Target, a DUF177 domain-containing protein from Flavobacteriales: MKTLKEYTIPFSSLKNGKNLFSFELNRSFFETFNWEEFIDCSFKVDLSLIKSETMLDMNFTILGEVISLCDRCMDNLKLKLNNEYRQLIKFVENEQDVFKDELEFLSINSYEINIAPYLFEYCLLSMPKKKIHQKIQDCNQENIQILEQYLLTKEKVNEKTKENDEIDSRWDKLKELKNKK

Starting antibody Fv: VH: EVQLQESGPSLVKPSQTLSLTCSVTGDSVSSDAWSWIRKFPGNKLEYMGYINNGGDTDYHPSLKSRISITRDTSKNQYYLQLNSVTTEDTATYYCASWFLYVWGAGTTVTVSS VL: DIVLTQSPATLSVTPGDSVSLSCRASQSVSFMLHWYQQKSHESPRLLIKYASNLLSGIPSRFSGSGSGTDFTLSINSVETEDFGMYFCQQSLRLIRTFGGGTKLEIK

Co-folded model of the target and the binder:
Amino acid sequence: MKTLKEYTIPFSSLKNGKNLFSFELNRSFFETFNWEEFIDCSFKVDLSLIKSETMLDMNFTILGEVISLCDRCMDNLKLKLNNEYRQLIKFVENEQDVFKDELEFLSINSYEINIAPYLFEYCLLSMPKKKIHQKIQDCNQENIQILEQYLLTKEKVNEKTKENDEIDSRWDKLKELKNKK
Amino acid sequence: EVQLQESGPSLVKPSQTLSLTCSVTGDSVSSDAWSWIRKFPGNKLEYMGYINNGGDTDYHPSLKSRISITRDTSKNQYYLQLNSVTTEDTATYYCASWFLYVWGAGTTVTVSS
Amino acid sequence: DIVLTQSPATLSVTPGDSVSLSCRASQSVSFMLHWYQQKSHESPRLLIKYASNLLSGIPSRFSGSGSGTDFTLSINSVETEDFGMYFCQQSLRLIRTFGGGTKLEIK
Repeated sequence: MKTLKEYTIPFSSLKNGKNLFSFELNRSFFETFNWEEFIDCSFKVDLSLIKSETMLDMNFTILGEVISLCDRCMDNLKLKLNNEYRQLIKFVENEQDVFKDELEFLSINSYEINIAPYLFEYCLLSMPKKKIHQKIQDCNQENIQILEQYLLTKEKVNEKTKENDEIDSRWDKLKELKNKK
Repeated sequence: EVQLQESGPSLVKPSQTLSLTCSVTGDSVSSDAWSWIRKFPGNKLEYMGYINNGGDTDYHPSLKSRISITRDTSKNQYYLQLNSVTTEDTATYYCASWFLYVWGAGTTVTVSS
Repeated sequence: DIVLTQSPATLSVTPGDSVSLSCRASQSVSFMLHWYQQKSHESPRLLIKYASNLLSGIPSRFSGSGSGTDFTLSINSVETEDFGMYFCQQSLRLIRTFGGGTKLEIK
């Protein structure tokens, strides 16, 4: 994949100590992973890579802006994200001397590392679980009213319904209710 | 060196709550995301959910109604709570680091009357 | 949910045989597919990350291939220490899923 090569760090040529990298990630980066669920996104990731003879100590600082759907009203929601993640990678001299309780390791003969998967997963981990407009008045009130009518109708038809399955499908039903043919 | 160790009861009665602790040493529980995974008799693995470095959680859809993952940063521990257990929750429970490189030793929990 | 289907469920071999284990995803996971080994009374051990990247310390007789929906773990000349369970796992979603496993056992 043509974007993955630019996320390969040739750490063997780096000096020991702190090395700094910066990455700008947009939708095309996530599309490389077949991830197309962001309406739009812009991430800046600063990497502090501390190289020693025994390890790489990587600290990722993620600043992002993502356009996603609000979980409450299904309208566009802009999220600002700020998180940090640390990944330690130990060098091992013999591949057969692996310690089972290590987080991650590389052969001492390795010369590069592809960090694109770390960038991908850490950006996703930065998303909040509850993606809603901060104030309910910022939500699309028409959509909320439609969803409330759908839920009330369902309760009258089936008084002892399992809520988990029905809540998961309500977003698809909202689209149907708003789209009249 | 990061190490994970599960602890909790080995026997739980049906309809009760299963509570497990993962003790983390060698790293801070707030510096990473952490997982709970279980293995059923018959060798099937199920990813149960995670808690991220900010304390936010997400769970396998089949468990959302009865699972909770929490943490205590002062004790460097994170926890699994599974409500309303049945015999089908009998499994070996593992805690693991986010990329699943490091696993705890596992703790076997039997749900039986 | 991304379903991972492993085949065969059980593979009986003698040491020295070469084997291939299949993992198929219900939708594309790109290269975000990983392989684990679990021996009796042990925790799972990561062997291969991102379809084909062999972890340091894992014997070179292990290899992985594939992308998208079809993935293969190969063991060239199985050794007695290789018997146990093998699982694939996808990381395209934050809620991971595992395959049903392949048991590698001595014939």

The site includes a hydrophobic helical surface (F33, F120, L124, L125) with E121 alongside, a strand around Y85, and an acidic stretch from D101 to E104. Antibody residues are marked VH or VL, and unmarked residues belong to the target. Numbering is sequential along each chain. All structures and outcomes here come from computed predictions, with no affinity measured.

## Mutant 1

VH takes G to Q at position 54 and Y to R at position 101. The modelled interface improves. VH Q54 reaches N83 and hydrogen-bonds to the N82 backbone, where glycine had no lasting contact. VH R101 gives up the tyrosine's hydrogen bond to E104 and lies against L103 and F105. Its charge may suit this acidic stretch, though either replacement could be responsible. Both carry forward.

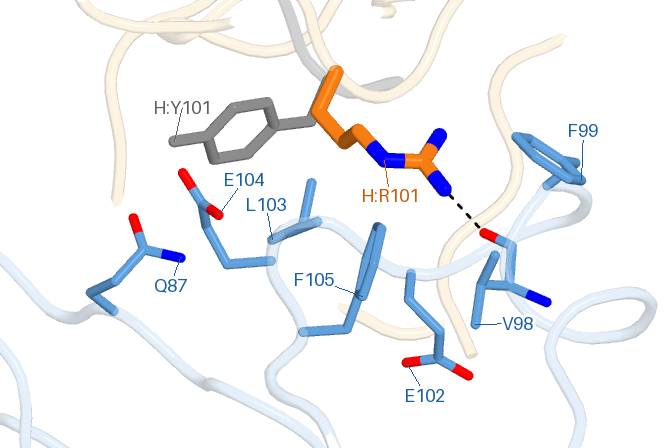
VH Y to R at position 101 near L103, E104 and F105, with the old side chain gray, the new one orange and target residues blue. In every panel, a dashed line is a polar contact in that particular model; the text follows the consensus of the predictions, so the two can differ.

## Mutant 2

With T to A at VH position 57 and L to S at VL position 94, the modelled interface deteriorates. VH position 57 only grazes K129 with either side chain. The serine loses the leucine's hydrophobic contact with L124 and L125, a possible cause. Neither replacement is kept.

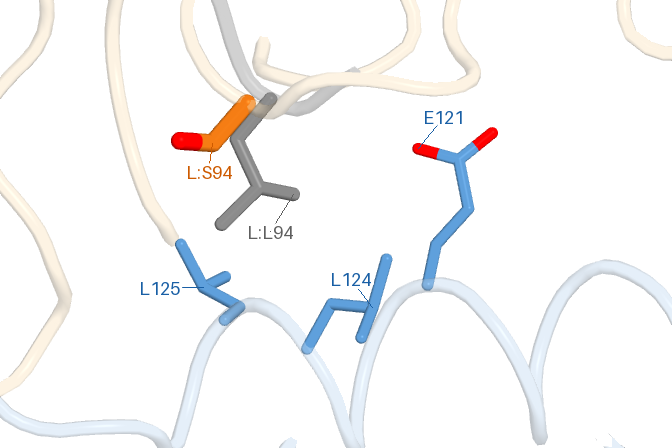
VL L to S at position 94, beside L124 and L125.

## Mutant 3

This mutant combines D to R at VH position 32, L to T at VL position 92 and L to S at VL position 94. The modelled interface improves. Unlike the barely engaged aspartate, VH R32 rests on L103 and hydrogen-bonds to the R86 backbone. The VL replacements shed packing against F33, F120, L124 and L125. Since VL S94 also appears in the unsuccessful mutant 2, the arginine is a plausible, unisolated source of the gain. All three carry forward.

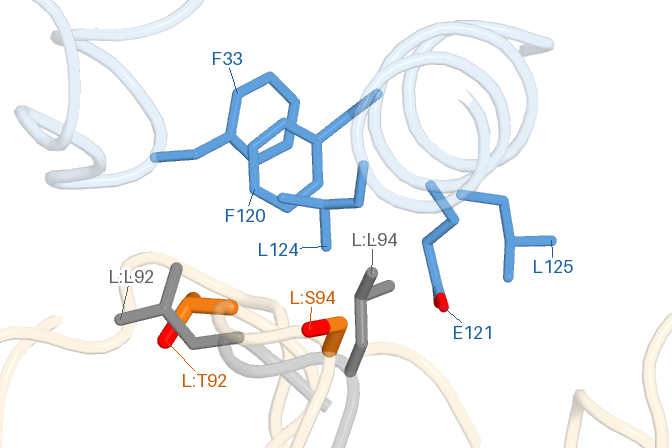
VL L to T at position 92 and L to S at position 94, with F33, F120, L124 and L125.

## Mutant 4

The replacements are Q to N at VH position 54, F to R at VH position 99 and L to E at VL position 55. Together they improve the modelled interface. VH F99 lay against Y118, E121 and Y122; the arginine keeps Y118 and forms salt bridges with E104 and E121. VH R32 trades its R86 bond for a salt bridge with E102. VH N54 loses the glutamine's hydrogen bonds, and VL position 55 stays out of contact. Charge pairing may explain the gain, and this becomes the best design so far.

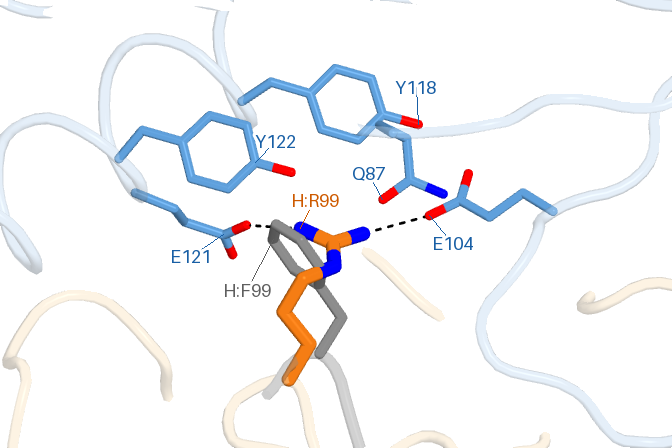
VH F to R at position 99, among E104, Y118, E121 and Y122.

## Mutant 5

R to Y at VH position 101 accompanies R to N at VL position 93 and S to L at VL position 94. The modelled interface deteriorates. In mutant 4, VH R101 hydrogen-bonds to the backbones of D101 and L103; tyrosine bonds to E104 instead. VL N93 forfeits the E37 salt bridge and a bond to the N34 backbone. Renewed leucine contact with L125 apparently cannot compensate, and mutant 4 stays.

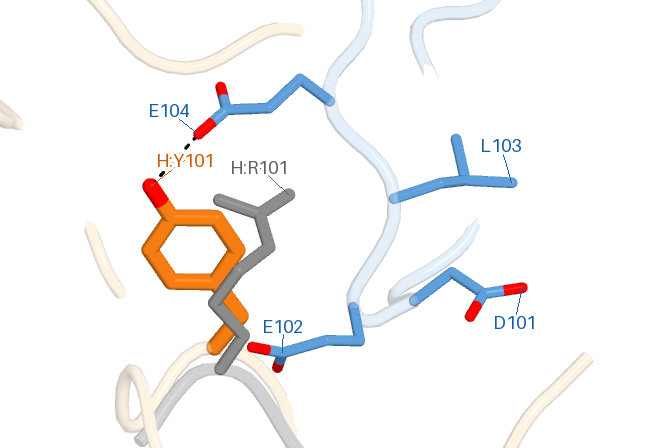
VH R to Y at position 101, beside D101 through E104.

## Mutant 6

VH receives Y to Q at position 50 and S to G at position 97, and the modelled interface deteriorates sharply. Glutamine reproduces neither the ring's packing against L125 nor its hydrogen bond to K129. Glycine removes the hydroxyl that bonded to E102. Weakening two separate patches may explain the size of the drop. Both replacements are discarded.

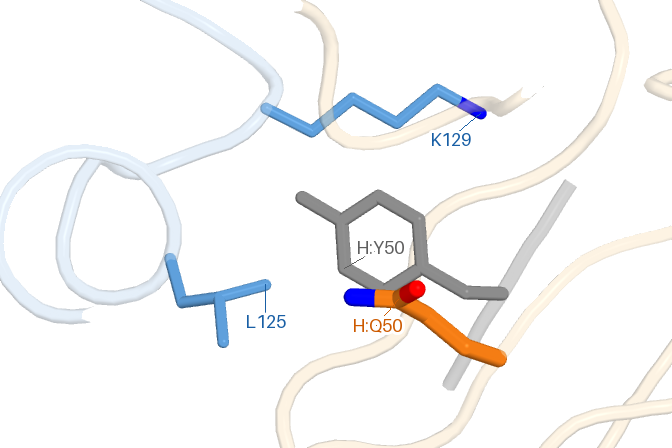
VH Y to Q at position 50, with L125 and K129.

## Mutant 7

Here N to Y at VH position 52 joins F to L at VL position 31 and T to S at VL position 92. A large deterioration of the modelled interface follows. VH Y52 still bonds to Y85 but loses the asparagine's hydrogen bond to the L125 backbone. VL L31 no longer reaches L4, F33 or P117, which the phenyl ring covered. VL position 92 is marginal either way, so the other two are likelier causes. None is kept.

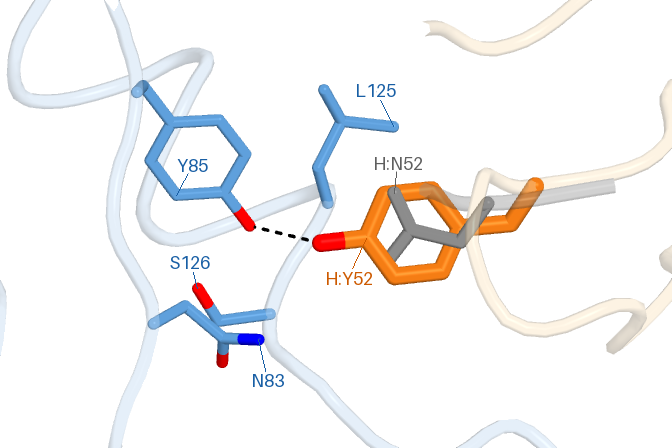
VH N to Y at position 52, near Y85 and L125.

## Mutant 8

After R to I at VH position 101, S to N at VL position 91 and S to Q at VL position 94, the modelled interface deteriorates. Isoleucine lies against L103 and E104, but its side chain cannot donate the arginine's hydrogen bonds. VL N91 preserves the bond to E121, and VL Q94 adds bonds to the L124 and M127 backbones, so suspicion falls on the missing arginine. Mutant 4 remains the best design so far.

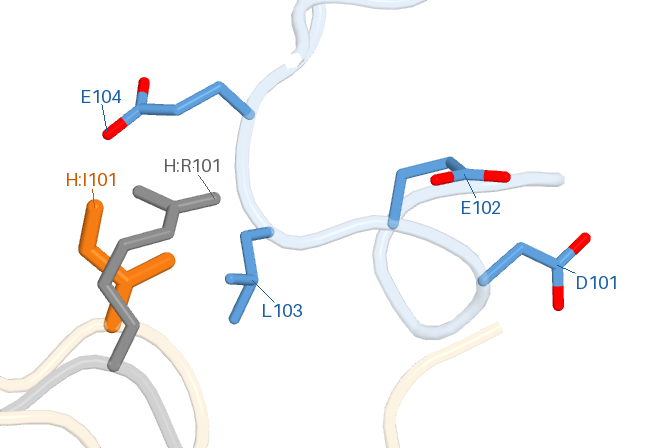
VH R to I at position 101, with D101 through E104.

## Mutant 9

N to R at VH position 52 is paired with Y to A at VL position 50. The modelled interface deteriorates markedly. VH R52 bonds to the L125 and M127 backbones but loses the Y85 bond and the packing against L125, which also slips away from VH A33 and VH Y50. Alanine removes the VL ring that covered P117 and bonded to E121. Either loss could matter, and the pair is dropped.

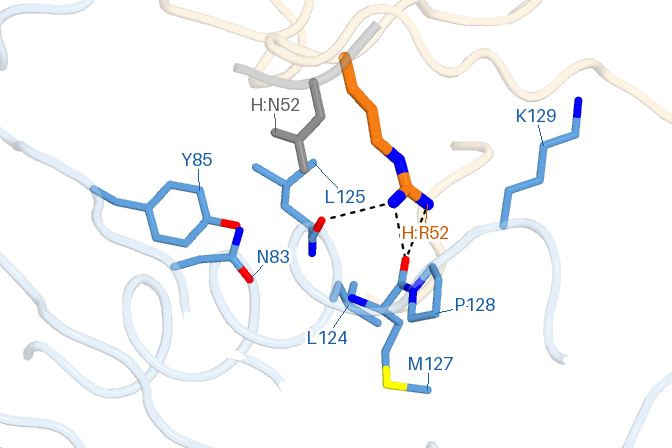
VH N to R at position 52, near Y85, L125 and M127.

## Mutant 10

VH takes R to E at position 32 and R to G at position 101. The modelled interface deteriorates. The salt bridge from VH R32 to E102 disappears, and glycine retains none of the contacts with D101 through E104. Removing two positive charges and adding a negative one probably suits this acidic stretch poorly. Neither carries forward.

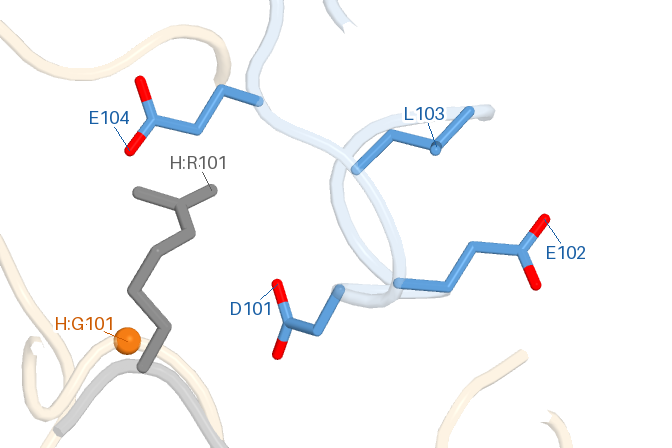
VH R to G at position 101, alongside D101 through E104.

## Mutant 11

With R to D at VH position 32, F to M at VL position 31 and T to L at VL position 92, the modelled interface deteriorates. Aspartate puts a negative charge near E102 in place of a salt bridge. Methionine holds F33 but lets go of L4 and P117. VL L92 regains packing against F33 and F120, seemingly too little to offset this. The mutant is set aside.

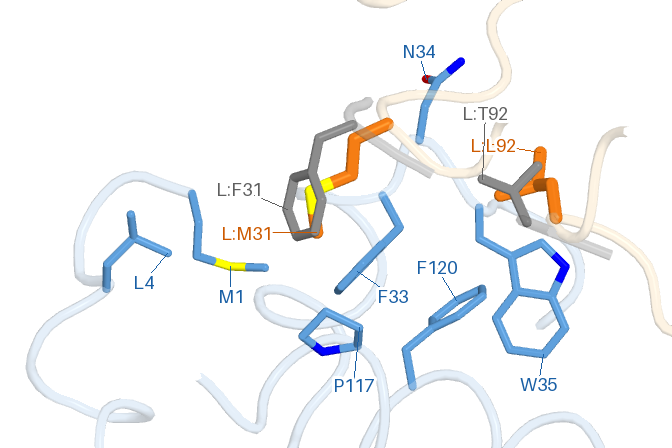
VL T to L at position 92 and F to M at position 31, with L4, F33, P117 and F120.

## Mutant 12

T to I at VH position 57 and S to G at VL position 94 leave the modelled interface essentially unchanged. VH position 57 still only brushes K129, and glycine loosens the serine's contact with L124. Neither old side chain seems to contribute much. Mutant 4 is retained.

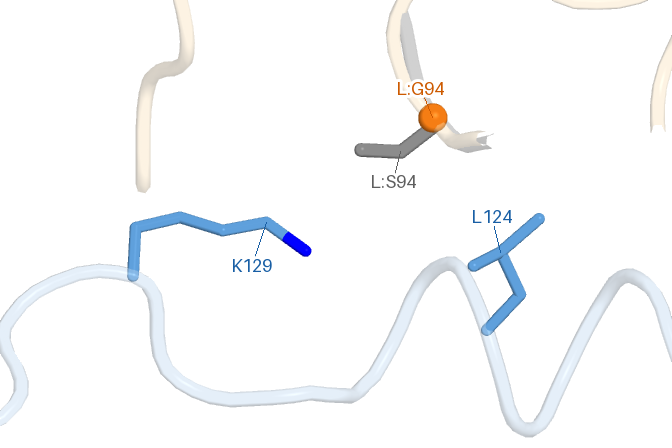
VL S to G at position 94, near L124 and K129.

## Mutant 13

The VH replacements are Y to K at position 50 and R to H at position 99. The modelled interface deteriorates. Lysine, like glutamine earlier, scarcely meets L125 and loses the K129 bond. Histidine offers hydrogen bonds to E102 and E121 in place of two salt bridges. The two effects cannot be separated, and neither replacement is kept.

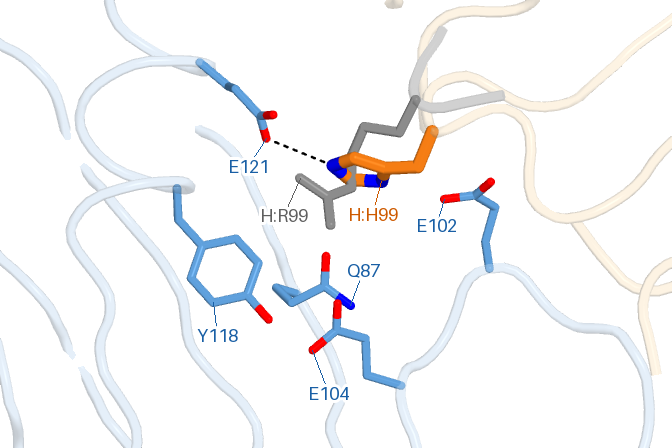
VH R to H at position 99, among E102, E104, Y118 and E121.

## Mutant 14

R to F at VH position 99 comes with S to V at VL position 30 and S to A at VL position 94. The modelled interface holds about level. Phenylalanine trades the salt bridges for broader packing on E102, Y118, E121 and Y122, while VH R101 pairs with E104 and VL R96 with E121, perhaps compensating. VL V30 exchanges a bond to the T32 backbone for contact with M1 and F33, and VL A94 only skims L124. Mutant 4 stays.

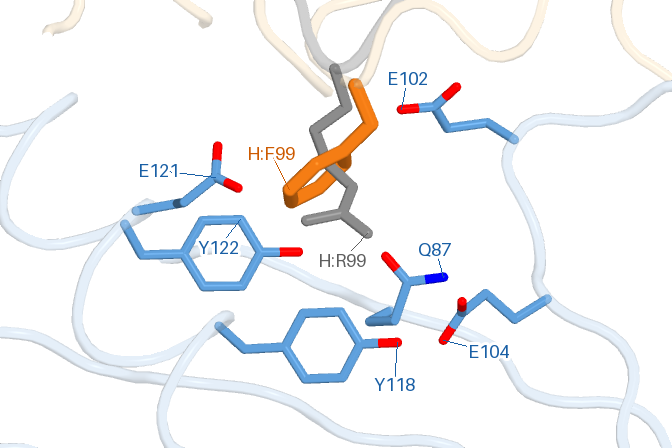
VH R to F at position 99, with E102, Y118, E121 and Y122.

## Mutant 15

This mutant has Y to F at VH position 50, S to G at VL position 91 and R to I at VL position 96. The modelled interface is about as good as before. Phenylalanine loses the K129 bond yet stays against L125, suggesting that the ring matters more than the hydroxyl. Losing the bond from VL S91 to E121 and the faint contact of VL R96 with L124 also appears tolerable. Nothing carries forward.

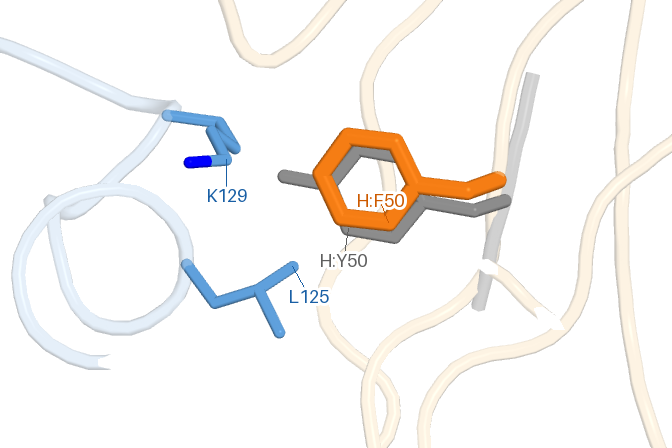
VH Y to F at position 50, beside L125 and K129.

## Mutant 16

S to R at VH position 97 and V to H at VH position 102 join R to K at VL position 93. The modelled interface deteriorates. VH R97 finds no stable partner despite its charge, whereas serine bonded to E102. Lysine keeps the E37 salt bridge but loses N34 and W35. Histidine adds contact with L103 and a bond to the E102 backbone, apparently not enough. All three are dropped.

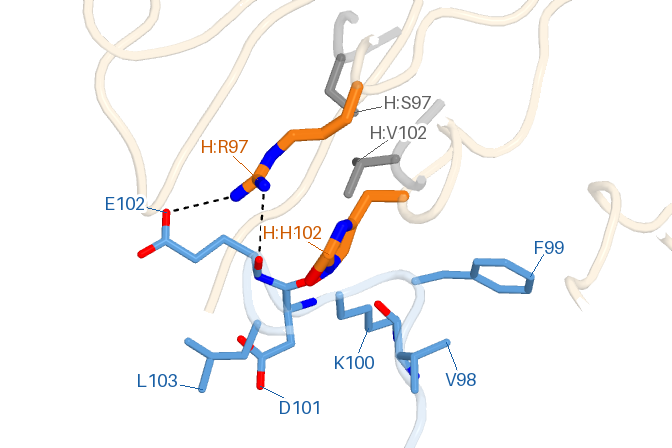
VH V to H at position 102 and S to R at position 97, near D101, E102 and L103.

## Mutant 17

With D to L at VH position 58, R to L at VH position 101 and F to W at VL position 31, the modelled interface deteriorates. VH position 58 meets K129 either way. VH L101 touches E102 but lacks the arginine's bonds to the target backbone. The bulkier tryptophan keeps F33 and gains M1 while losing L4 and P117. These last two replacements are the likelier causes, and none is kept.

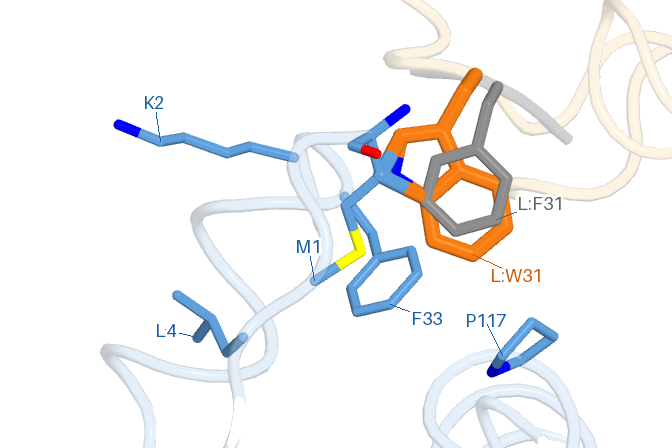
VL F to W at position 31, among M1, L4, F33 and P117.

## What the predictions favor

The best design overall is mutant 4: VH: EVQLQESGPSLVKPSQTLSLTCSVTGDSVSSRAWSWIRKFPGNKLEYMGYINNNGDTDYHPSLKSRISITRDTSKNQYYLQLNSVTTEDTATYYCASWRLRVWGAGTTVTVSS VL: DIVLTQSPATLSVTPGDSVSLSCRASQSVSFMLHWYQQKSHESPRLLIKYASNLESGIPSRFSGSGSGTDFTLSINSVETEDFGMYFCQQSTRSIRTFGGGTKLEIK

It differs from the start by VH R32, N54, R99 and R101, and by VL E55, T92 and S94. Its modelled interface is greatly improved and is predicted with confidence.

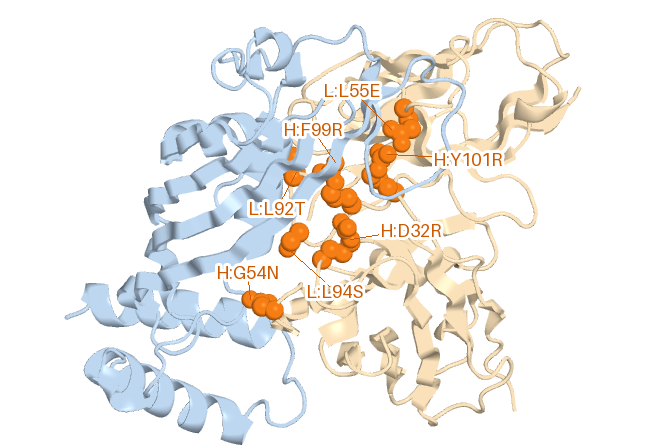
The whole final complex, with the target pale blue, the antibody pale orange and side chains that differ from the start as orange spheres.

Because every mutant combines replacements, preferences at single positions are inferences. Facing the acidic stretch, the predictions favor arginine at VH positions 32 and 101, for a salt bridge and bonds to the target backbone, and a small hydrogen-bonding serine at VH position 97. VH position 99 can take arginine or, with other arginines pairing with E104 and E121, phenylalanine.

On the hydrophobic surface, they favor an aromatic ring at VH position 50 against L125, a compact asparagine at VH position 52 linking Y85 and L125, and phenylalanine at VL position 31 across L4, F33 and P117. VL Y50, over P117 and E121, and VL R93, spanning N34, W35 and E37, also look worth preserving. VH position 57 appears permissive, and VL position 94 accepts several small residues.

The predictions argue against acidic residues at VH position 32, uncharged ones at VH position 101, bulky ones at VH position 52, and flexible polar side chains in place of the ring at VH position 50. Added positive charge seems to help only where it can reach the target's acidic patches.